# Fitting a nanobody to a helix, a strand and a chain end

How can one binder cover an oily patch while also satisfying the polar groups around it? That is the problem posed by this site on a DUF2642 domain-containing protein from Ammoniphilus. Aromatic and aliphatic side chains project from a helical stretch near the start of the chain, beside a strand offering histidine, aspartate and backbone groups that can form hydrogen bonds.

Target sequence: MLAYKSFLDPLVKNHPTLTIHLKDKSVTGDLYNTSANQVVLLVHGGEYHFEVIPYSEIQHIDFRE

Starting nanobody: QVQLQESGGGLVQAGGSLRLSCTTSGRTSRLVVLSWFRQAPGEEREFVGAISTYSGVTYYADSVKGRFTISRDNAKNTFYLQMNSLKTEDTAVYYCAAALRLAPLSPPENYNYWGQGTQVTVSS

The two are predicted to dock like this:
């Protein structure tokens, strides 16, 4: 049972930083947007970019300060 | 480091209502999901419903939608399961659980902390 859109949608306004864990990697960024089948993070570091992650690829999500 | 304790179980007639409580204590600030599970004799623990600690959004198993409601009182570090229109098949030990991460809600293995359980018995 995947409830990611339901739990993330209300948080988009706050742009919380979260880490999304996939099978072989993790992505840390600010929650930018959600859609029916995917989430978009704004990833910072040396360069800012968007990562688009399908819910079906997510193993779990950590919320970080 | 987090302790959960259920209360409010008991015997109730079919069609009746009962409210369970789960008090959380310890390092609760990092909890992301609070959930209820139940286990009938001879069966595996079954997901009942969950609430996000961040937004208060709730999610329910199909078997309880429209009859059960989860809520929380952050000032009391307590969340609740309001059970209405109870059926004999709702008879089970009910557990509260808490997770440090957002993951699929149904697998019990995605939850880090568990209460001891409280018995709910629905008679016909």
């Amino acid at each position: 049972m995947l409830a990611y859109k339901s739990f993330l949608d209300p948080l988009v306004k706050n742009h919380p930083t979260l880490t999304i864990h996939l099978k072989d990697k993790s992505v840390t960024g600010d929650l930018y947007n959600t859609s029916a089948n995917q989430v978009v993070l704004l990833v910072h570091g040396g360069e800012y970019h968007f990562e688009v992650i399908p819910y079906s690829e997510i193993q779990h999500i950590d919320f970080r300060e | 480091q987090v302790q959960l304790q259920e209360s409010g179980g008991g015997l109730v007639q079919a069609g009746g209502s009962l409210r369970l409580s789960c008090t959380t204590s310890g390092r609760t600030s990092r909890l992301v999901v609070l959930s209820w599970f139940r286990q009938a004799p001879g069966e595996e623990r079954e997901f009942v419903g969950a609430i996000s600690t961040y937004s208060g959004v709730t999610y329910y198993a199909d078997s309880v939608k429209g009859r059960f409601t989860i809520s929380r009182d952050n000032a009391k570090n307590t969340f609740y399961l309001q059970m209405n229109s109870l059926k004999t098949e709702d008879t089970a030990v009910y557990y509260c659980a808490a997770a440090l991460r957002l993951a699929p809600l149904s697998p019990p293995e995605n939850y880090n902390y568990w209460g001891q359980g409280t018995q709910v018995t629905v008679s016909s």

None of these binders has been made or assayed, so every structure and binding effect is a prediction. Residues are numbered sequentially along each chain, not by an antibody scheme.

In the starting model, the binder's three variable loops converge on target Phe7, with Val33 from CDR1, Ser52 from CDR2, and Leu102 and Leu105 from CDR3. CDR3 also meets the target strand from His60 to Asp62. A script chooses the substitutions, and each candidate is built on and compared with the incumbent, the best design so far.

## 1. What does L102I do in CDR3?

Result: Computed binding drops sharply. Binder Leu102 nestles among target Tyr4, Phe7, Leu8 and Ile61, and its backbone hydrogen-bonds to that of Ile61. With isoleucine, the nanobody has no reliable placement. The two side chains are isomers, so the likely issue is shape: isoleucine branches closer to the backbone.

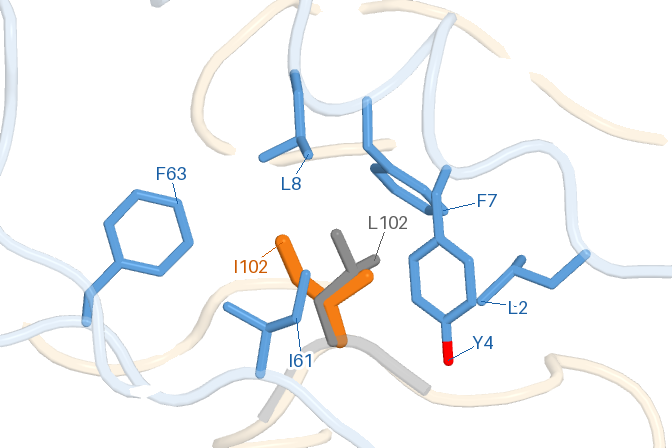
L102I is shown with the old side chain in gray and the new in orange, near target residues in blue, including Tyr4, Phe7, Leu8 and Ile61. Here and below, any dashes link polar atoms that lie close in one sampled model; the text counts only contacts that most of the models share.

## 2. How does V33A/S52N fare?

Result: The pair ranks far lower. Binder Val33 and Ser52 both touch target Phe7, whereas the candidate cannot be positioned with confidence. Alanine may leave a gap beside the ring, or asparagine may crowd it with a polar amide; the effects cannot be separated.

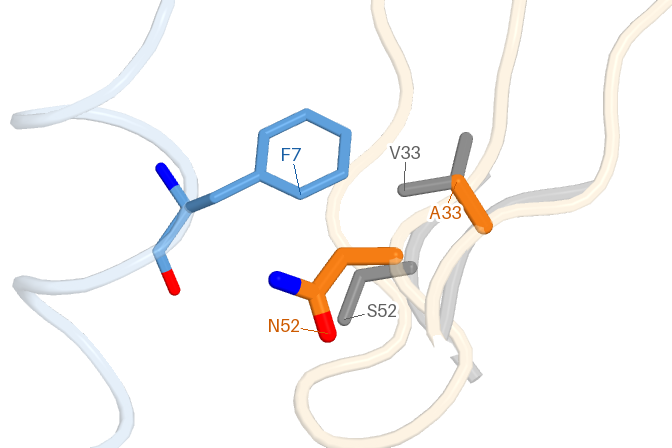
V33A/S52N is overlaid on the incumbent's pose beside target Phe7.

## 3. What comes of S52I/L102I?

Result: It is predicted to weaken binding greatly. Both original binder residues contact target Phe7, and no dependable complex emerges once they change. L102I already causes a large loss alone, so this says little about isoleucine at position 52.

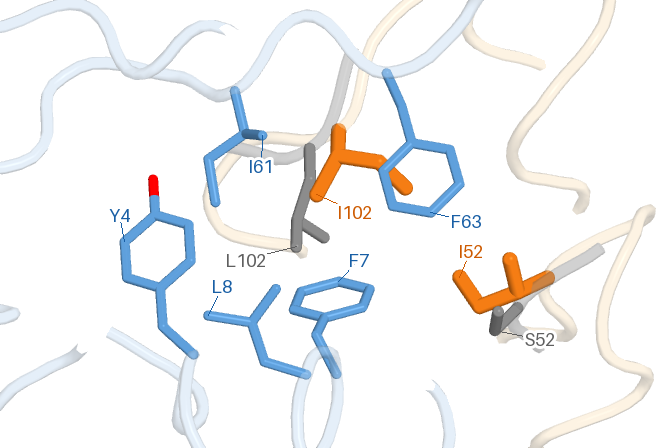
S52I/L102I appears with target Tyr4, Phe7, Leu8, Ile61 and Phe63.

## 4. Where does S52A/P104D rank?

Result: It ranks higher, and both substitutions enter the incumbent. Binder Ala52 keeps serine's contact with target Phe7. In CDR3, Pro104 only grazes the target, but Asp104 rests against target Met1 and Leu2, hydrogen-bonds to the Met1 backbone and makes a backbone hydrogen bond to Tyr4. A carboxylate plausibly suits the amino end of the target chain.

Elsewhere, binder Tyr54 and Ser106 gain hydrogen bonds to the target backbone at Phe7 and Met1 respectively, and binder Tyr59 reaches the same phenylalanine. Binder Arg101 loses its salt bridge to target Asp62. Neither substitution can claim the net gain alone.

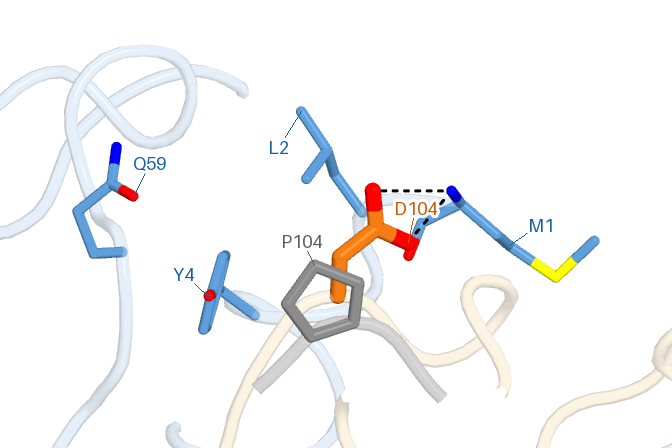
P104D is shown with target Met1, Leu2, Tyr4 and Gln59.

## 5. What is the effect of R101H beside the target strand?

Result: The substitution is predicted to be beneficial and is carried forward. The incumbent's Arg101, in CDR3, now merely leans on target His60. Histidine keeps that contact and adds a hydrogen bond to target Asp62, perhaps because the shorter side chain holds its donor in a better position.

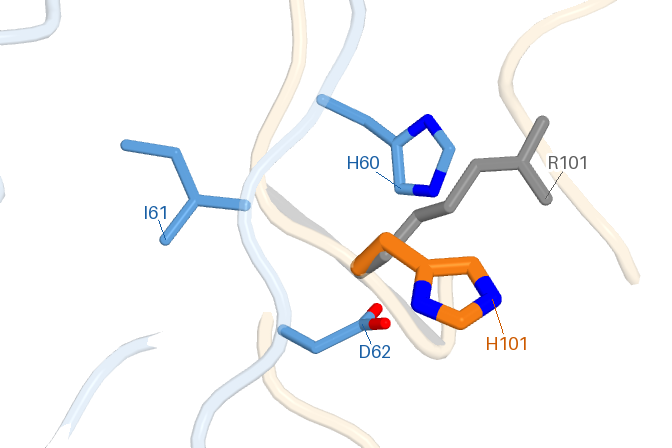
R101H sits alongside target His60, Ile61 and Asp62.

## 6. How does S55G/L102N compare?

Result: Computed binding goes far down. Binder Ser55, in CDR2, touches target Pro10, while binder Leu102 fills a hydrophobic cluster that now includes target Phe63. The candidate yields no trustworthy pose. Placing an amide in that cluster is probably costly, though glycine could also loosen CDR2.

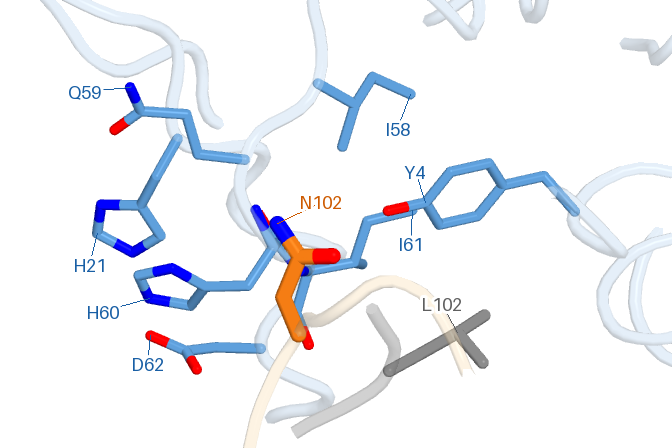
L102N is laid onto the incumbent's pose near target residues including Tyr4, His60, Ile61 and Asp62.

## 7. What happens with Y59R/H101L?

Result: The pair is predicted to boost binding greatly, making this the new incumbent. In CDR2, Arg59 preserves tyrosine's packing against target Met1, Ala3 and Phe7 and adds a hydrogen bond to Ser6. Binder Leu101 gives up histidine's hydrogen bond but lies against target His60 and Asp62, and binder Leu105 gains contact with target Met1.

Arginine's long stem and polar tip seem suited to this mixed surface, but each substitution's share of the gain is unknown.

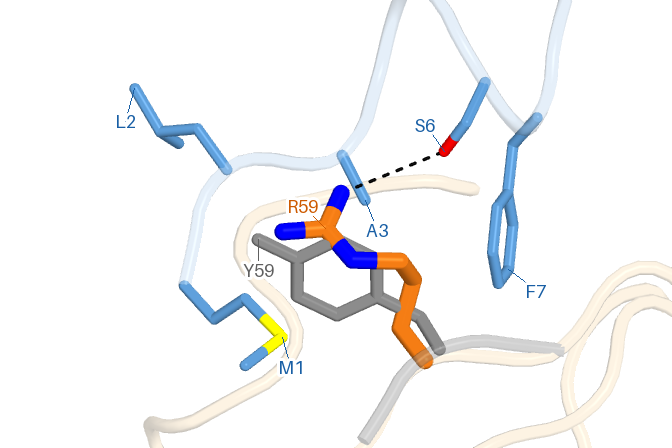
Y59R is drawn with target Met1, Leu2, Ala3, Ser6 and Phe7.

## 8. What does D104W do near the target's chain end?

Result: It is predicted to be strongly deleterious. Binder Asp104 touches target Met1 and Leu2 and hydrogen-bonds to the Met1 backbone; with tryptophan, the docking becomes uncertain. The indole may be too bulky, and it cannot accept hydrogen bonds as a carboxylate does.

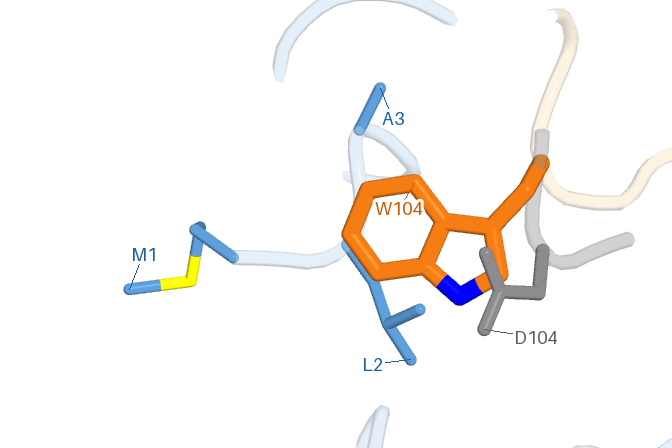
D104W appears beside target Met1, Leu2 and Ala3.

## 9. How does L105V affect CDR3?

Result: This candidate ranks far below the incumbent. Binder Val105 retains leucine's backbone hydrogen bond with target Met1 and its packing on Met1 and Phe7, but no longer reaches Ala3. The shorter side chain probably leaves this space underfilled, even though binder Ser106 picks up packing against target Met1.

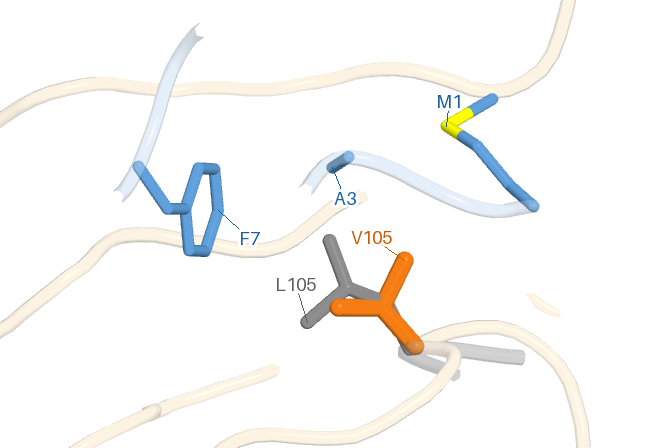
L105V is shown against target Met1, Ala3 and Phe7.

## 10. What follows from R59Y/L102V?

Result: The pair is predicted to diminish binding severely. In the incumbent, Arg59 hydrogen-bonds to target Ser6 and Leu102 spans the target's helix and strand; the candidate has no convincing placement. Earlier incumbents accommodate Tyr59, so suspicion falls on valine, which branches early like isoleucine, although it is not tested alone.

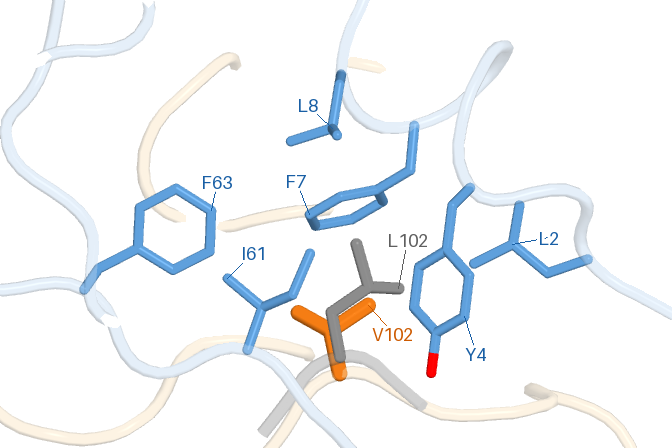
L102V is drawn among target residues including Tyr4, Phe7, Leu8, Ile61 and Phe63.

## 11. What does R30L change in CDR1?

Result: Computed binding falls steeply. Binder Arg30 lies against target Arg64 despite their like charges, while leucine makes no lasting target contact. Arginines can stack their flat guanidinium groups, so the packing here may be worth more than the repulsion costs.

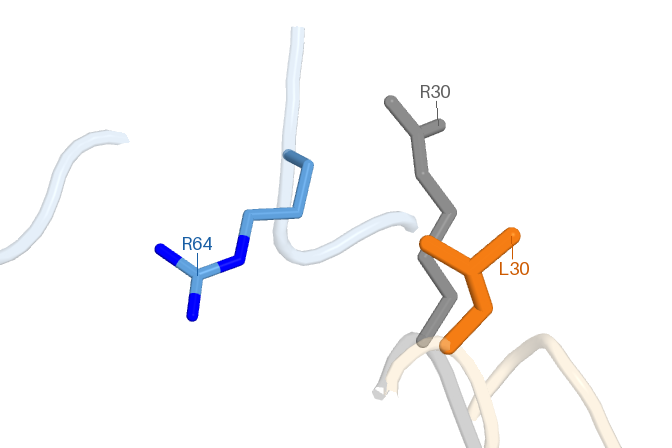
R30L is shown with target Arg64.

## 12. Where does Y54R/R59Y leave the design?

Result: It ranks much lower. Binder Arg54 still touches target Leu11 and Phe63 but lacks tyrosine's hydrogen bond to the Phe7 backbone. Binder Tyr59 keeps the packing at its position but drops the bond to target Ser6. The lost bonds, or a charge beside hydrophobic residues, could contribute, but neither substitution is isolated.

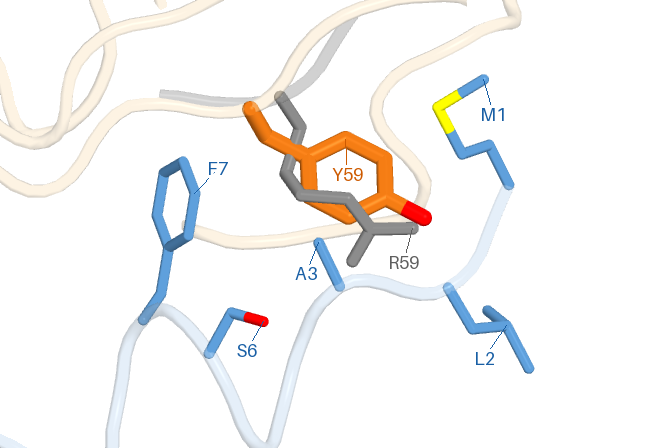
R59Y appears with target Met1, Leu2, Ala3, Ser6 and Phe7.

## 13. How does A52V fare in CDR2?

Result: Valine is predicted to weaken binding markedly. Binder Ala52 sits directly against target Phe7, and with two more methyl groups the model settles on no reliable arrangement. Since serine and alanine both fit, the space probably admits only a small side chain.

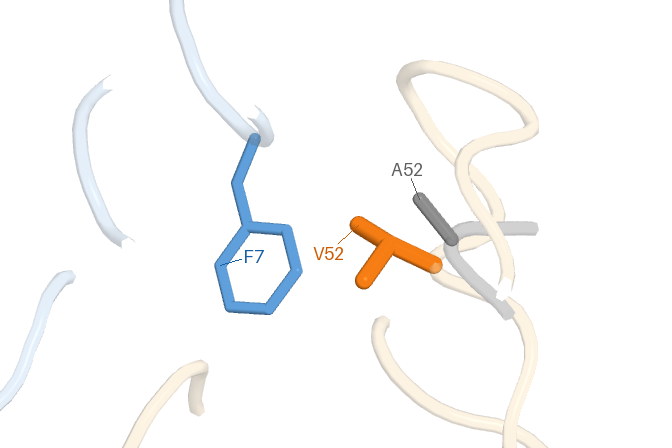
A52V is drawn next to target Phe7.

## 14. What is the effect of R30D/D104I?

Result: The combination is predicted to be highly deleterious. Aspartate at binder position 30 might be expected to attract target Arg64, but no credible pose supports that pairing. Meanwhile, Ile104 lacks the carboxylate that bonds to target Met1. Either change could be responsible.

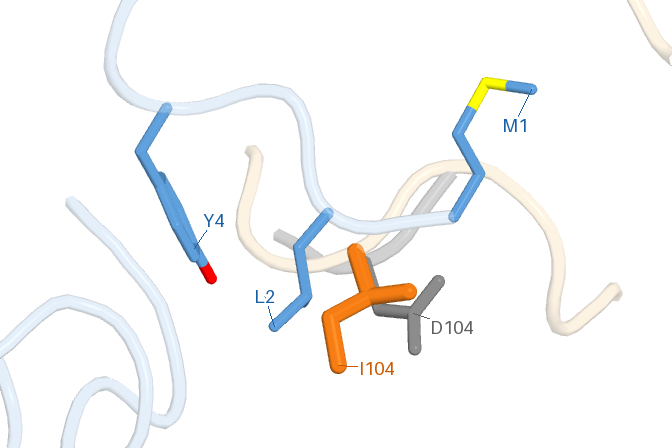
D104I is superimposed on the incumbent's pose near target Met1, Leu2 and Tyr4.

## 15. What happens with R59S?

Result: It is predicted to be neutral, and the incumbent stays. Binder Ser59 touches only target Phe7, giving up Met1, Ala3 and the hydrogen bond to Ser6. The contacts do not explain this tolerance, which suggests that arginine's extra interactions are dispensable.

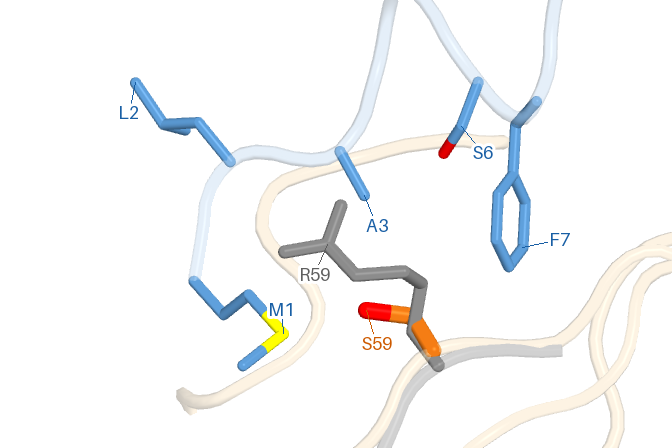
R59S is shown near target Met1, Leu2, Ala3, Ser6 and Phe7.

## 16. How does D104Q compare?

Result: Computed binding goes down substantially. Binder Gln104 still touches target Leu2 and makes a backbone hydrogen bond to Tyr4, but loses both aspartate's packing and its hydrogen bond at Met1. Polarity alone seems insufficient; aspartate's charge or shorter reach may matter.

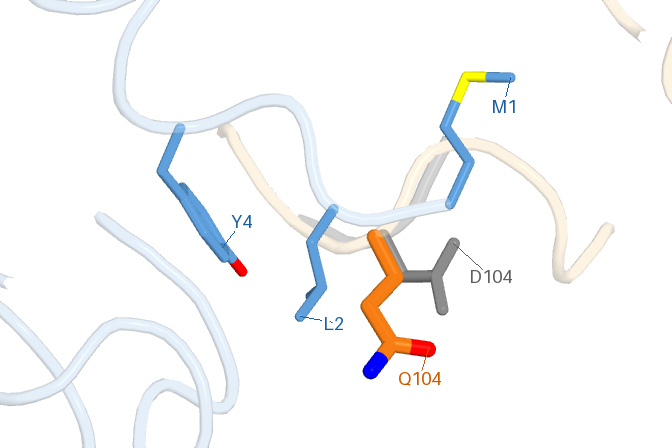
D104Q appears alongside target Met1, Leu2 and Tyr4.

## 17. What comes of R59K/L101D?

Result: The candidate ranks about level with the incumbent and is not adopted. Binder Lys59 packs against the same residues as arginine, without bonding to target Ser6. Binder Asp101 keeps leucine's contacts, adds target Ile61 and hydrogen-bonds to His60, but brings a negative charge close to Asp62. Gains and losses may cancel, or both positions may simply be permissive.

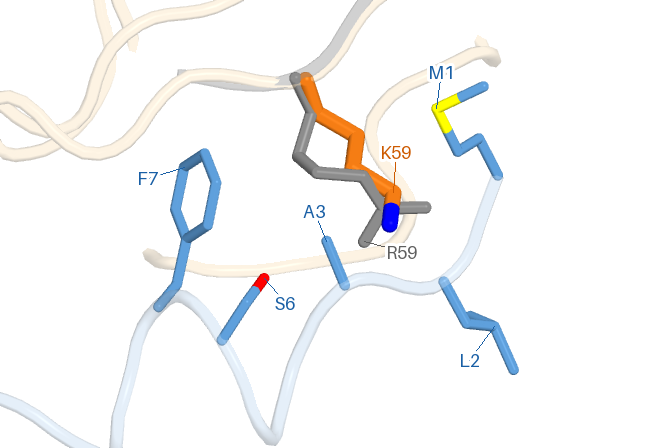
R59K is drawn with target Met1, Leu2, Ala3, Ser6 and Phe7.

## What does this target want from a binder?

The best design is candidate 7, which carries S52A/Y59R/R101L/P104D and ranks far higher than the starting nanobody.

Final sequence: QVQLQESGGGLVQAGGSLRLSCTTSGRTSRLVVLSWFRQAPGEEREFVGAIATYSGVTRYADSVKGRFTISRDNAKNTFYLQMNSLKTEDTAVYYCAAALLLADLSPPENYNYWGQGTQVTVSS

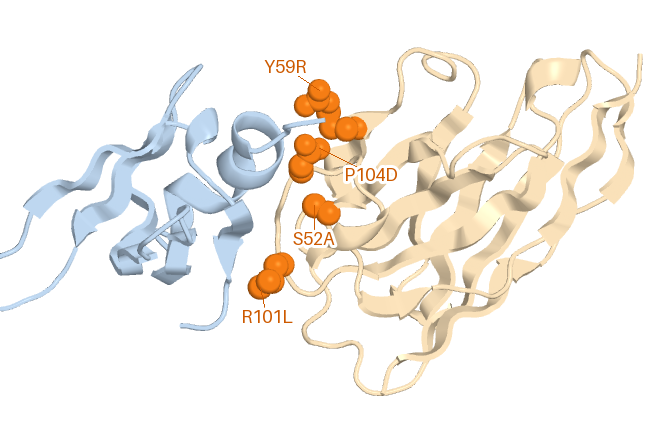
The whole final complex shows the target in pale blue and the binder in pale orange, with side chains that differ from the start as orange spheres.

The predictions favor a closely fitted hydrophobic core around target Phe7. Binder Leu102 bridges helix and strand while pairing its backbone with target Ile61, and binder Leu105 covers target Met1, Ala3 and Phe7. Both positions favor leucine over the beta-branched replacements tried. Binder position 52 is best kept small, as alanine or serine.

Around that core, the models favor binder Asp104 for the backbone of target Met1, and binder Arg30 against target Arg64. Keeping binder Val33 and Tyr54 also looks prudent, though they are changed only in pairs. Binder positions 59 and 101 appear more accommodating: together they give a large predicted gain, yet serine at 59, or lysine there with aspartate at 101, ranks about the same.

The predictions argue against extra bulk at binder position 52, early branching at 102 or 105, and glutamine or tryptophan at 104. They also caution against removing a contact merely because it brings like charges together.